# Redesigning a nanobody against an Actinokineospora carrier domain

Our target is a carrier domain-containing protein from Actinokineospora, possibly just one domain of it.

Target sequence: MSGVPGGARTIEAVTRFVLERFLPDVPADELDPDLDLVAAGVLDSLGVLRLLTWLQDTYDVPAHEVDLVELRSVRAVARLAETPVRAG

Starting nanobody, numbered sequentially along the chain: QVQLVESGGGLVQAEGSLRLSCLVSGDTIDNGVLGWYRQAPGKQREFVARIIGENQISYADSVRGRFTISKDNSKKTLYLQMGSLQPEDTAVYYCRLYRGGVYWGQGTQVTVSS

Co-folded model of the target and the binder:
Amino acid sequence: MSGVPGGARTIEAVTRFVLERFLPDVPADELDPDLDLVAAGVLDSLGVLRLLTWLQDTYDVPAHEVDLVELRSVRAVARLAETPVRAG
Amino acid sequence: QVQLVESGGGLVQAEGSLRLSCLVSGDTIDNGVLGWYRQAPGKQREFVARIIGENQISYADSVRGRFTISKDNSKKTLYLQMGSLQPEDTAVYYCRLYRGGVYWGQGTQVTVSS
């Protein structure tokens, strides 16, 4: 059995980021990790930029390689955060 | 320019019902996070109910089963149907919109007499 599941811990970290910055009154267990954050109005253009900056700073995600359509849910963001950084 | 205006408050007997409305002007309510909060005298403002996006609804435990949040996008109006009201529900009720920023209404008083 591999170590601690990275997806669950990464989902928790992404959830906390989203709630603290965009939905400060919402408890973590209320945010469905599959909710489309853009369609729901949680992330607007500035919110997407803040998320990309956080991903770049925290998980070394190369922002120019991110398709903004994929920044739709906590789960999708967590998958991007767990993707190994690729050589240039 | 975004404004929220609550209405529908008043005096009601225990076990009675009220329907609150919140008219939003200056933006859409098709999405975003809409909610109701309340503040009783001497207490902090507390969460009552919210809709995230189109249809993800949550309630505070103290009102679950008695209150129903809903909205009408075409009328830009958020509703709170309050049933089985108790004196402890007495408060000023505020609507709130999060969409690119946080907006609050000025509140409507609900008073539940025993």

Nobody has measured binding here; every structure and every outcome comes from a computational prediction.

## CDR1, CDR2 and the edge of CDR3

Let's begin with G32K+R50A. The binder's Gly32, in CDR1, shares a backbone hydrogen bond with target Ala40. Its Arg50, in CDR2, touches three target residues: it hydrogen-bonds to the Asp25 backbone, lies against Val26 and forms a salt bridge with Glu30.

Predicted affinity rises, and this mutant becomes the parent sequence, which we build on until something beats it. Lys32 rests on Ala40, while Ala50 only grazes Val26. The pose shifts: binder Asn31 loses its hold on target residues 39 to 41, but Tyr37 now bonds to the target's Asp25 backbone, Phe47 meets its Pro27 and Ile52 its Leu31. Removing the long arginine may let these surfaces settle together, though we cannot separate the two substitutions.

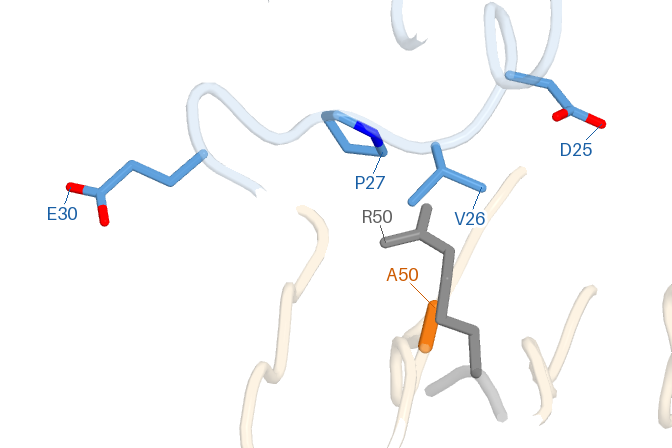
R50A is shown with the old side chain in gray, the new one in orange, and target Asp25, Val26, Pro27 and Glu30 in blue. Dashes in these pictures mark polar contacts in a single prediction; only those that persist from model to model count as bonds in the text.

Now take A50F+Y98L. Ala50 is just within reach of target Val26, and Tyr98, in CDR3, lies against target Leu23 and Gly41. Predicted affinity falls steeply. There is no reliable pose to inspect, but phenylalanine may crowd position 50, or leucine may fail to replace the tyrosine ring.

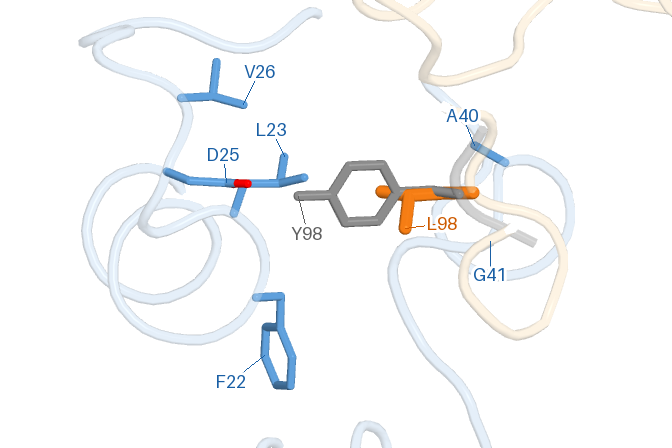
Y98L is shown among target Phe22, Leu23, Ala40 and Gly41.

I52Y+Y98D changes the same tyrosine along with CDR2's Ile52, which touches target Val26 and Leu31. This is expected to be a much weaker binder, and its placement is uncertain. A charge beside Leu23 could be costly, as could the extra bulk at position 52.

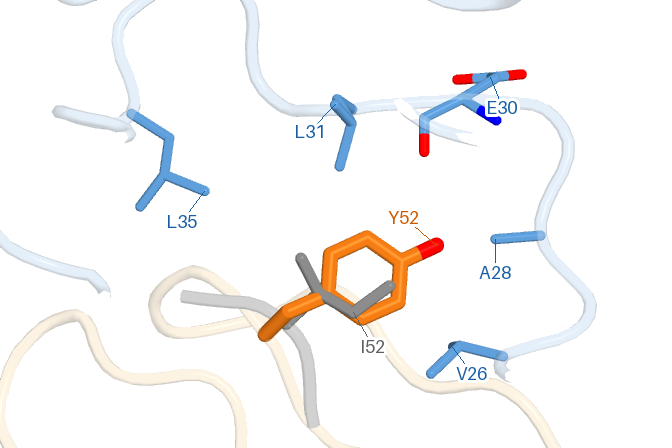
I52Y is laid onto the parent pose near target Val26, Leu31 and Leu35.

What about K32Y+Q56N? Lys32 contacts target Ala40, while Gln56, in CDR2, bonds to the target's Glu30 backbone and leans on its Leu31. The pair is predicted to be harmful. Tyr32 only skims Ala40 and Gly41. Asn56 keeps the old contacts and adds a bond to the target's Asp32 backbone, and binder Phe47 and Ile52 gain packing. However, binder Tyr37 and Ser58 lose their bonds to the target backbone, which may outweigh those gains.

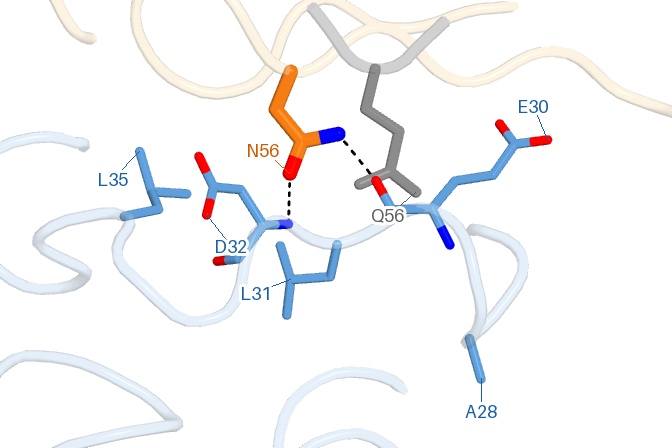
Q56N appears beside target Glu30, Leu31 and Asp32.

## The loops facing target Leu23 and residues 35 to 41

In N31I+Y98I, we replace a CDR1 asparagine that brushes target Leu35 and Ala40, and the tyrosine on Leu23 and Gly41. The mutant is inferior by the score. It docks differently, with Ile31 on target Ser45 and Leu68, and Ile98 on Glu65 and Asp67. That move suggests the original site has become less favorable.

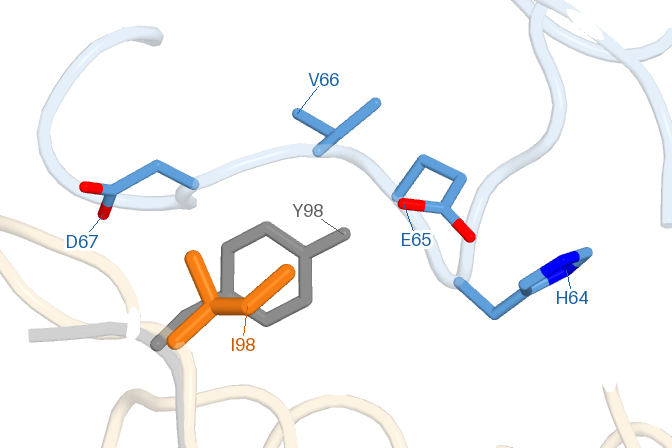
Y98I is shown near target His64, Glu65, Val66 and Asp67, with the old binder laid onto the new pose.

Next comes S58L+G100V. Ser58, in CDR2, bonds to the target's Pro27 backbone, and Gly100, in CDR3, lightly touches its Gly41 and Asp44. The change is predicted to be harmless but no improvement, so the parent sequence stays. Leu58 rests on target Ala28, while Val100 makes a backbone bond with Gly41 and contacts Asp44. Binder Lys32, Tyr98 and Arg99 also gain contacts, so a busier interface need not be a better one.

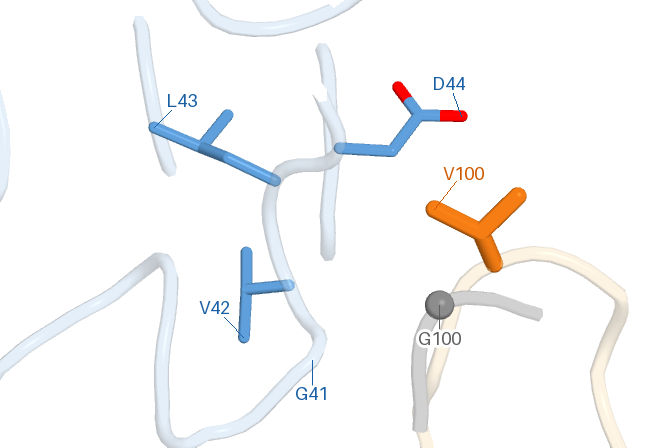
G100V sits alongside target Gly41, Val42, Leu43 and Asp44.

V33Q+Y98I alters two binder residues that lie on target Leu23: Val33 in CDR1 and Tyr98 in CDR3. Predicted affinity drops sharply, and no dependable pose emerges. Every mutant that replaces Tyr98 has lost ground, which suggests its ring matters, although each carries a second substitution.

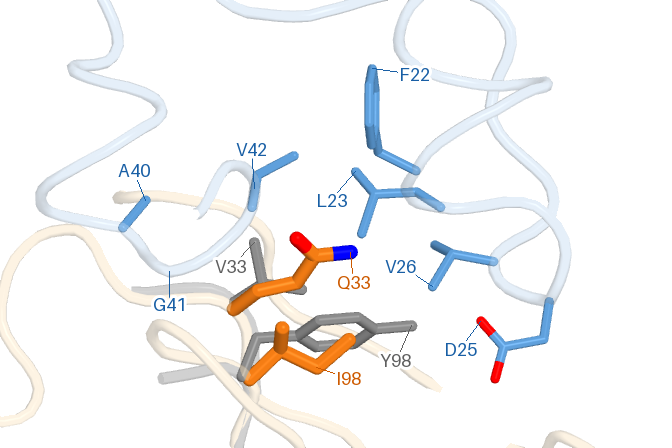
V33Q and Y98I are laid onto the parent pose around target Phe22, Leu23, Ala40 and Gly41.

Consider N31G+K32T, both in CDR1. Asn31 makes glancing contact with target Leu35 and Ala40, and Lys32 sits against Ala40. Predicted affinity is essentially unchanged, and we keep the parent sequence. Gly31 and Thr32 touch the same partners only faintly, so neither old side chain seems to contribute much.

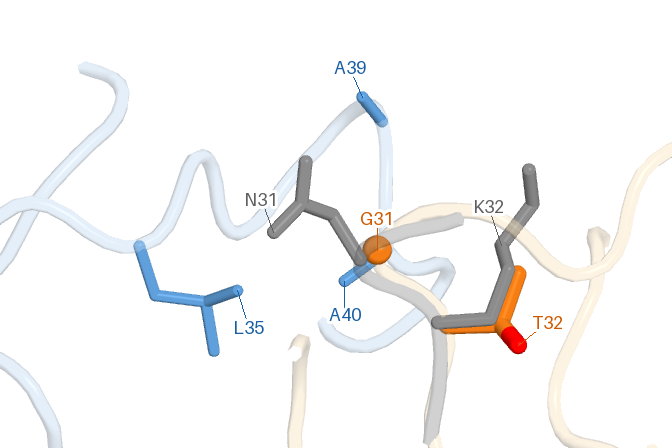
N31G and K32T face target Leu35, Ala39 and Ala40.

With G53T+R99P, we change CDR2's Gly53, which scarcely reaches target Leu35, and CDR3's Arg99, which scarcely reaches Gly41. We get what is expected to be a weaker binder. Both new residues sit more firmly on those partners, but binder Tyr37 loses its bond to the Asp25 backbone and Ile52 leaves Leu31. The local gains may come at the expense of the wider fit.

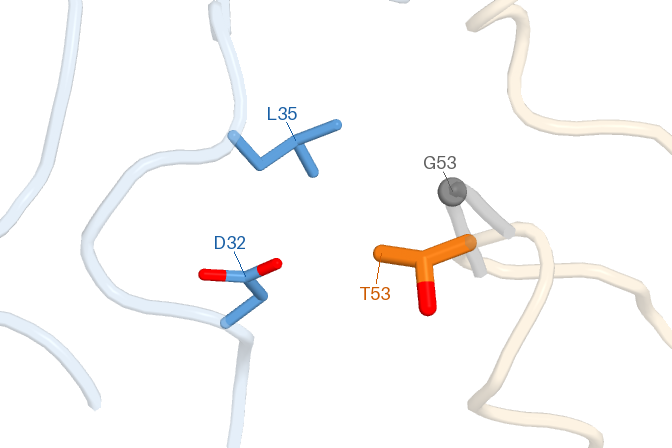
G53T is drawn with target Asp32 and Leu35.

## CDR2 along the target's Pro27 to Leu31 loop

Now for Q56I+S58A. Both binder residues hydrogen-bond to the target backbone, Gln56 at Glu30 and Ser58 at Pro27, and Gln56 also touches Leu31.

Predicted affinity rises greatly, and this is our new parent sequence. Ile56 lies against Glu30 and Leu31, and Ala58 against Pro27 and Ala28, although Tyr37 loses its bond to the target's Asp25 backbone and Ile52 its contact with Val26. Why might giving up hydrogen bonds help? A polar group must shed water to make one, so the net reward can be small. This loop may prefer close nonpolar packing, but the credit belongs to the pair.

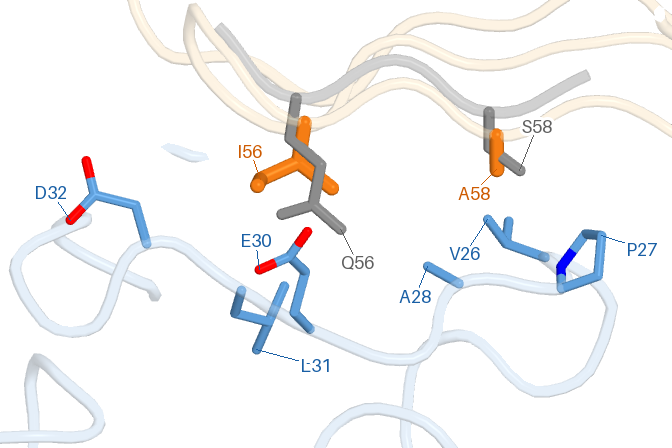
Q56I and S58A are shown along target Pro27, Ala28, Glu30 and Leu31.

From there, K32Y+I56Q replaces the lysine on target Ala40 and the isoleucine on Glu30 and Leu31. The mutant is far inferior by the score and cannot be placed with confidence. Losing the isoleucine's packing is a plausible cause, but Tyr32 also featured in an earlier setback.

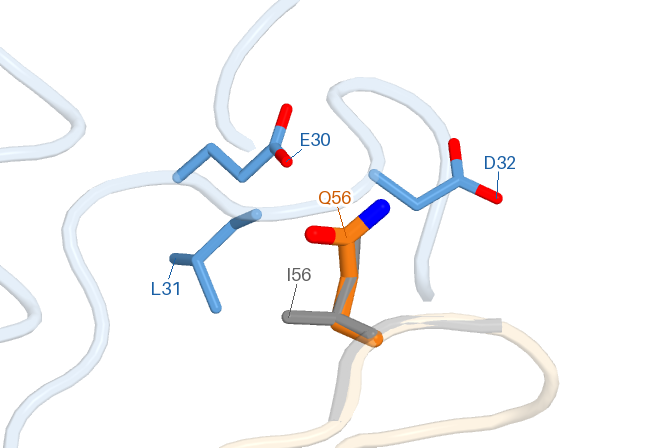
I56Q is laid onto the parent pose beside target Glu30, Leu31 and Asp32.

## CDR3 and the helix end at target Ala40

Turn to R99Y+V102P, both in CDR3. Arg99 just grazes target Gly41, and Val102 has no consistent contact with the target. The pair is predicted to be helpful, and we carry it forward in the parent sequence.

Tyr99 spreads over target Ala39, Ala40 and Gly41, small residues that plausibly leave room for a flat ring. Binder Val33 gains a backbone hydrogen bond with Ala40, while Gly100 loses one with Gly41. Pro102 makes no steady contact either, though it might help by stiffening the loop.

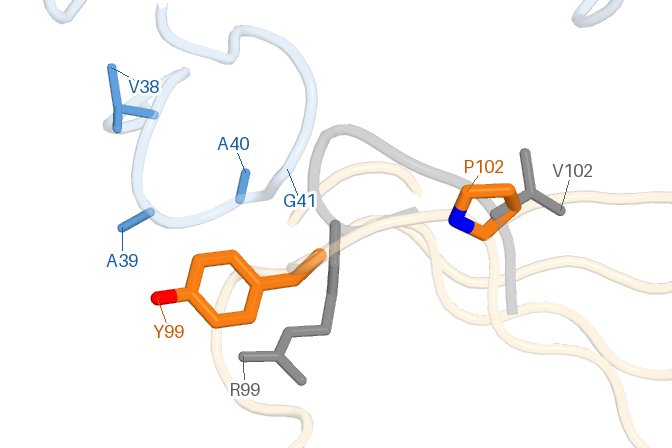
R99Y and V102P appear with target Val38, Ala39, Ala40 and Gly41.

V33I+Y99I exchanges that tyrosine along with Val33, which both touches target Ala40 and bonds to its backbone. Predicted affinity falls a long way. Ile33 contacts target Leu23, Ala40 and Val42 but lacks the backbone bond, and Ile99 merely skims Val38, Ala39 and Gly41. Shape, it seems, matters here beyond simple hydrophobicity.

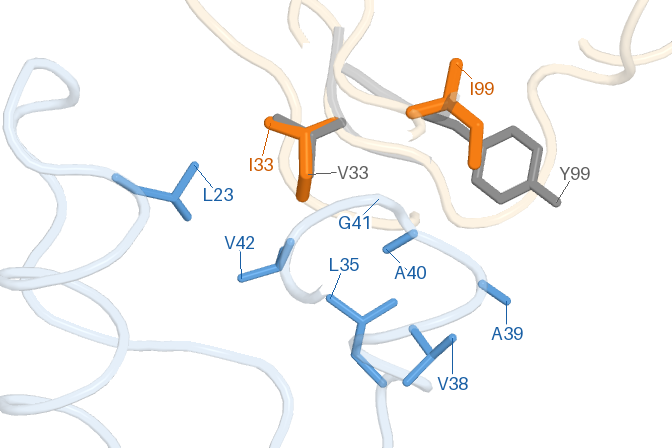
V33I and Y99I are shown near target Leu23 and the stretch from Val38 to Val42.

## Around target Asp25, Ala28 and Leu31

In G53M+R96N, binder Gly53 starts at the fringe of target Leu35, and Arg96, in CDR3, forms a salt bridge with target Asp25. The combination is predicted to be very harmful, leaving no trustworthy pose. Neutral asparagine cannot keep the salt bridge, and methionine may not fit where glycine does.

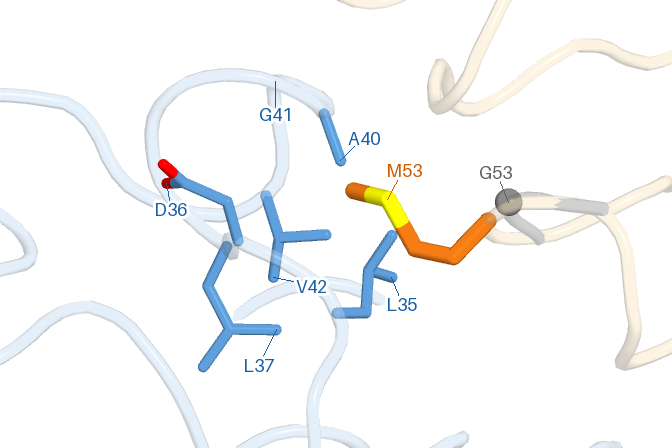
G53M is laid onto the parent pose near target Leu35, Asp36, Leu37 and Ala40.

How about N31D+A58Q? Asn31 lightly touches target Leu35 and Ala40, while Ala58 nestles against Pro27 and Ala28. This is expected to be a far weaker binder, and its position is unresolved. Glutamine may be too polar for that contact, or the acidic target may repel Asp31. Size alone is a doubtful explanation, since an earlier parent sequence tolerates Leu58.

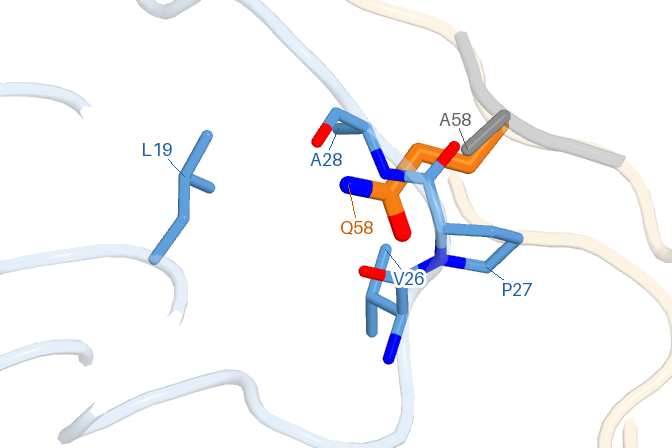
A58Q is laid onto the parent pose by target Val26, Pro27 and Ala28.

I52F+R96K changes the isoleucine on target Leu31 and the arginine paired with Asp25. Predicted affinity plunges, with no convincing pose. Lysine keeps the positive charge, so perhaps arginine's reach and forked tip matter, or perhaps phenylalanine is too large, as tyrosine may be at the same position.

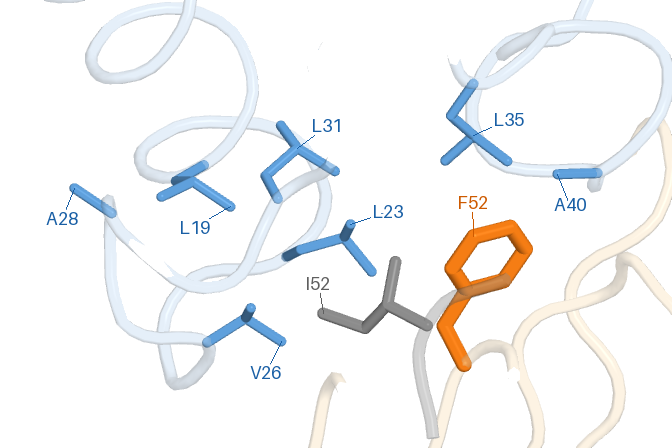
I52F is drawn among target Leu23, Val26, Leu31 and Leu35.

Then take A50S+I56L, where Ala50 brushes target Val26 and Ile56 rests on Glu30 and Leu31. By the score, the mutant is greatly inferior. Both new residues keep those contacts, but binder Ile52 comes off target Leu31 and Ala58 off Ala28. A hydroxyl or a moved branch may unsettle CDR2, though the contacts hardly explain so large a loss.

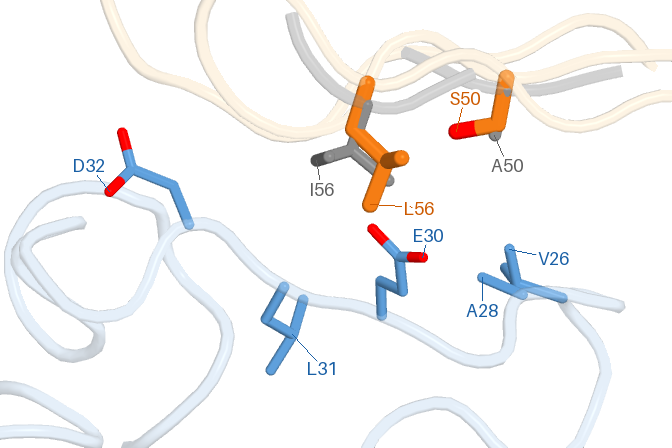
A50S and I56L are shown with target Val26, Ala28, Glu30 and Leu31.

## What this target wants

Our best design carries G32K+R50A+Q56I+S58A+R99Y+V102P. Its interface is confidently modelled, and it is expected to be a much stronger binder than the starting nanobody.

Final sequence: QVQLVESGGGLVQAEGSLRLSCLVSGDTIDNKVLGWYRQAPGKQREFVAAIIGENIIAYADSVRGRFTISKDNSKKTLYLQMGSLQPEDTAVYYCRLYYGGPYWGQGTQVTVSS

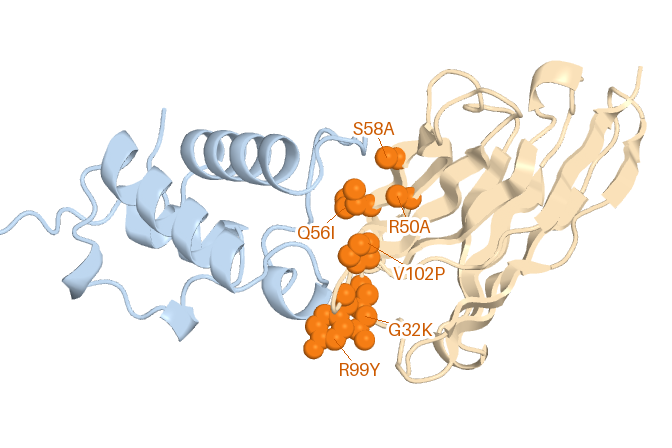
The whole final complex shows the target in pale blue and the binder in pale orange, with side chains that differ from the start as orange spheres.

So what do the predictions favor? Along the target's Val26 to Leu31 loop, they favor compact nonpolar side chains on the binder: alanine at 50 and 58 and isoleucine at 52 and 56, beside framework Phe47. Target Asp25 is met by polar partners, a salt bridge from Arg96 and a hydrogen bond from framework Tyr37. In CDR3 they favor aromatic rings, with Tyr98 on target Leu23 and Tyr99 across Ala39 to Gly41, while CDR1's Val33 holds the Ala40 backbone.

Binder positions 31, 32 and 100 accept some substitutions without benefit. The predictions disfavor mutants that replace Arg96, Val33 or either of those CDR3 tyrosines, enlarge positions 50, 52 or 53, or put glutamine in place of Ile56 or Ala58. Because the substitutions come in pairs, each preference is an inference, but together they point to closely fitted nonpolar packing around a polar anchor at target Asp25.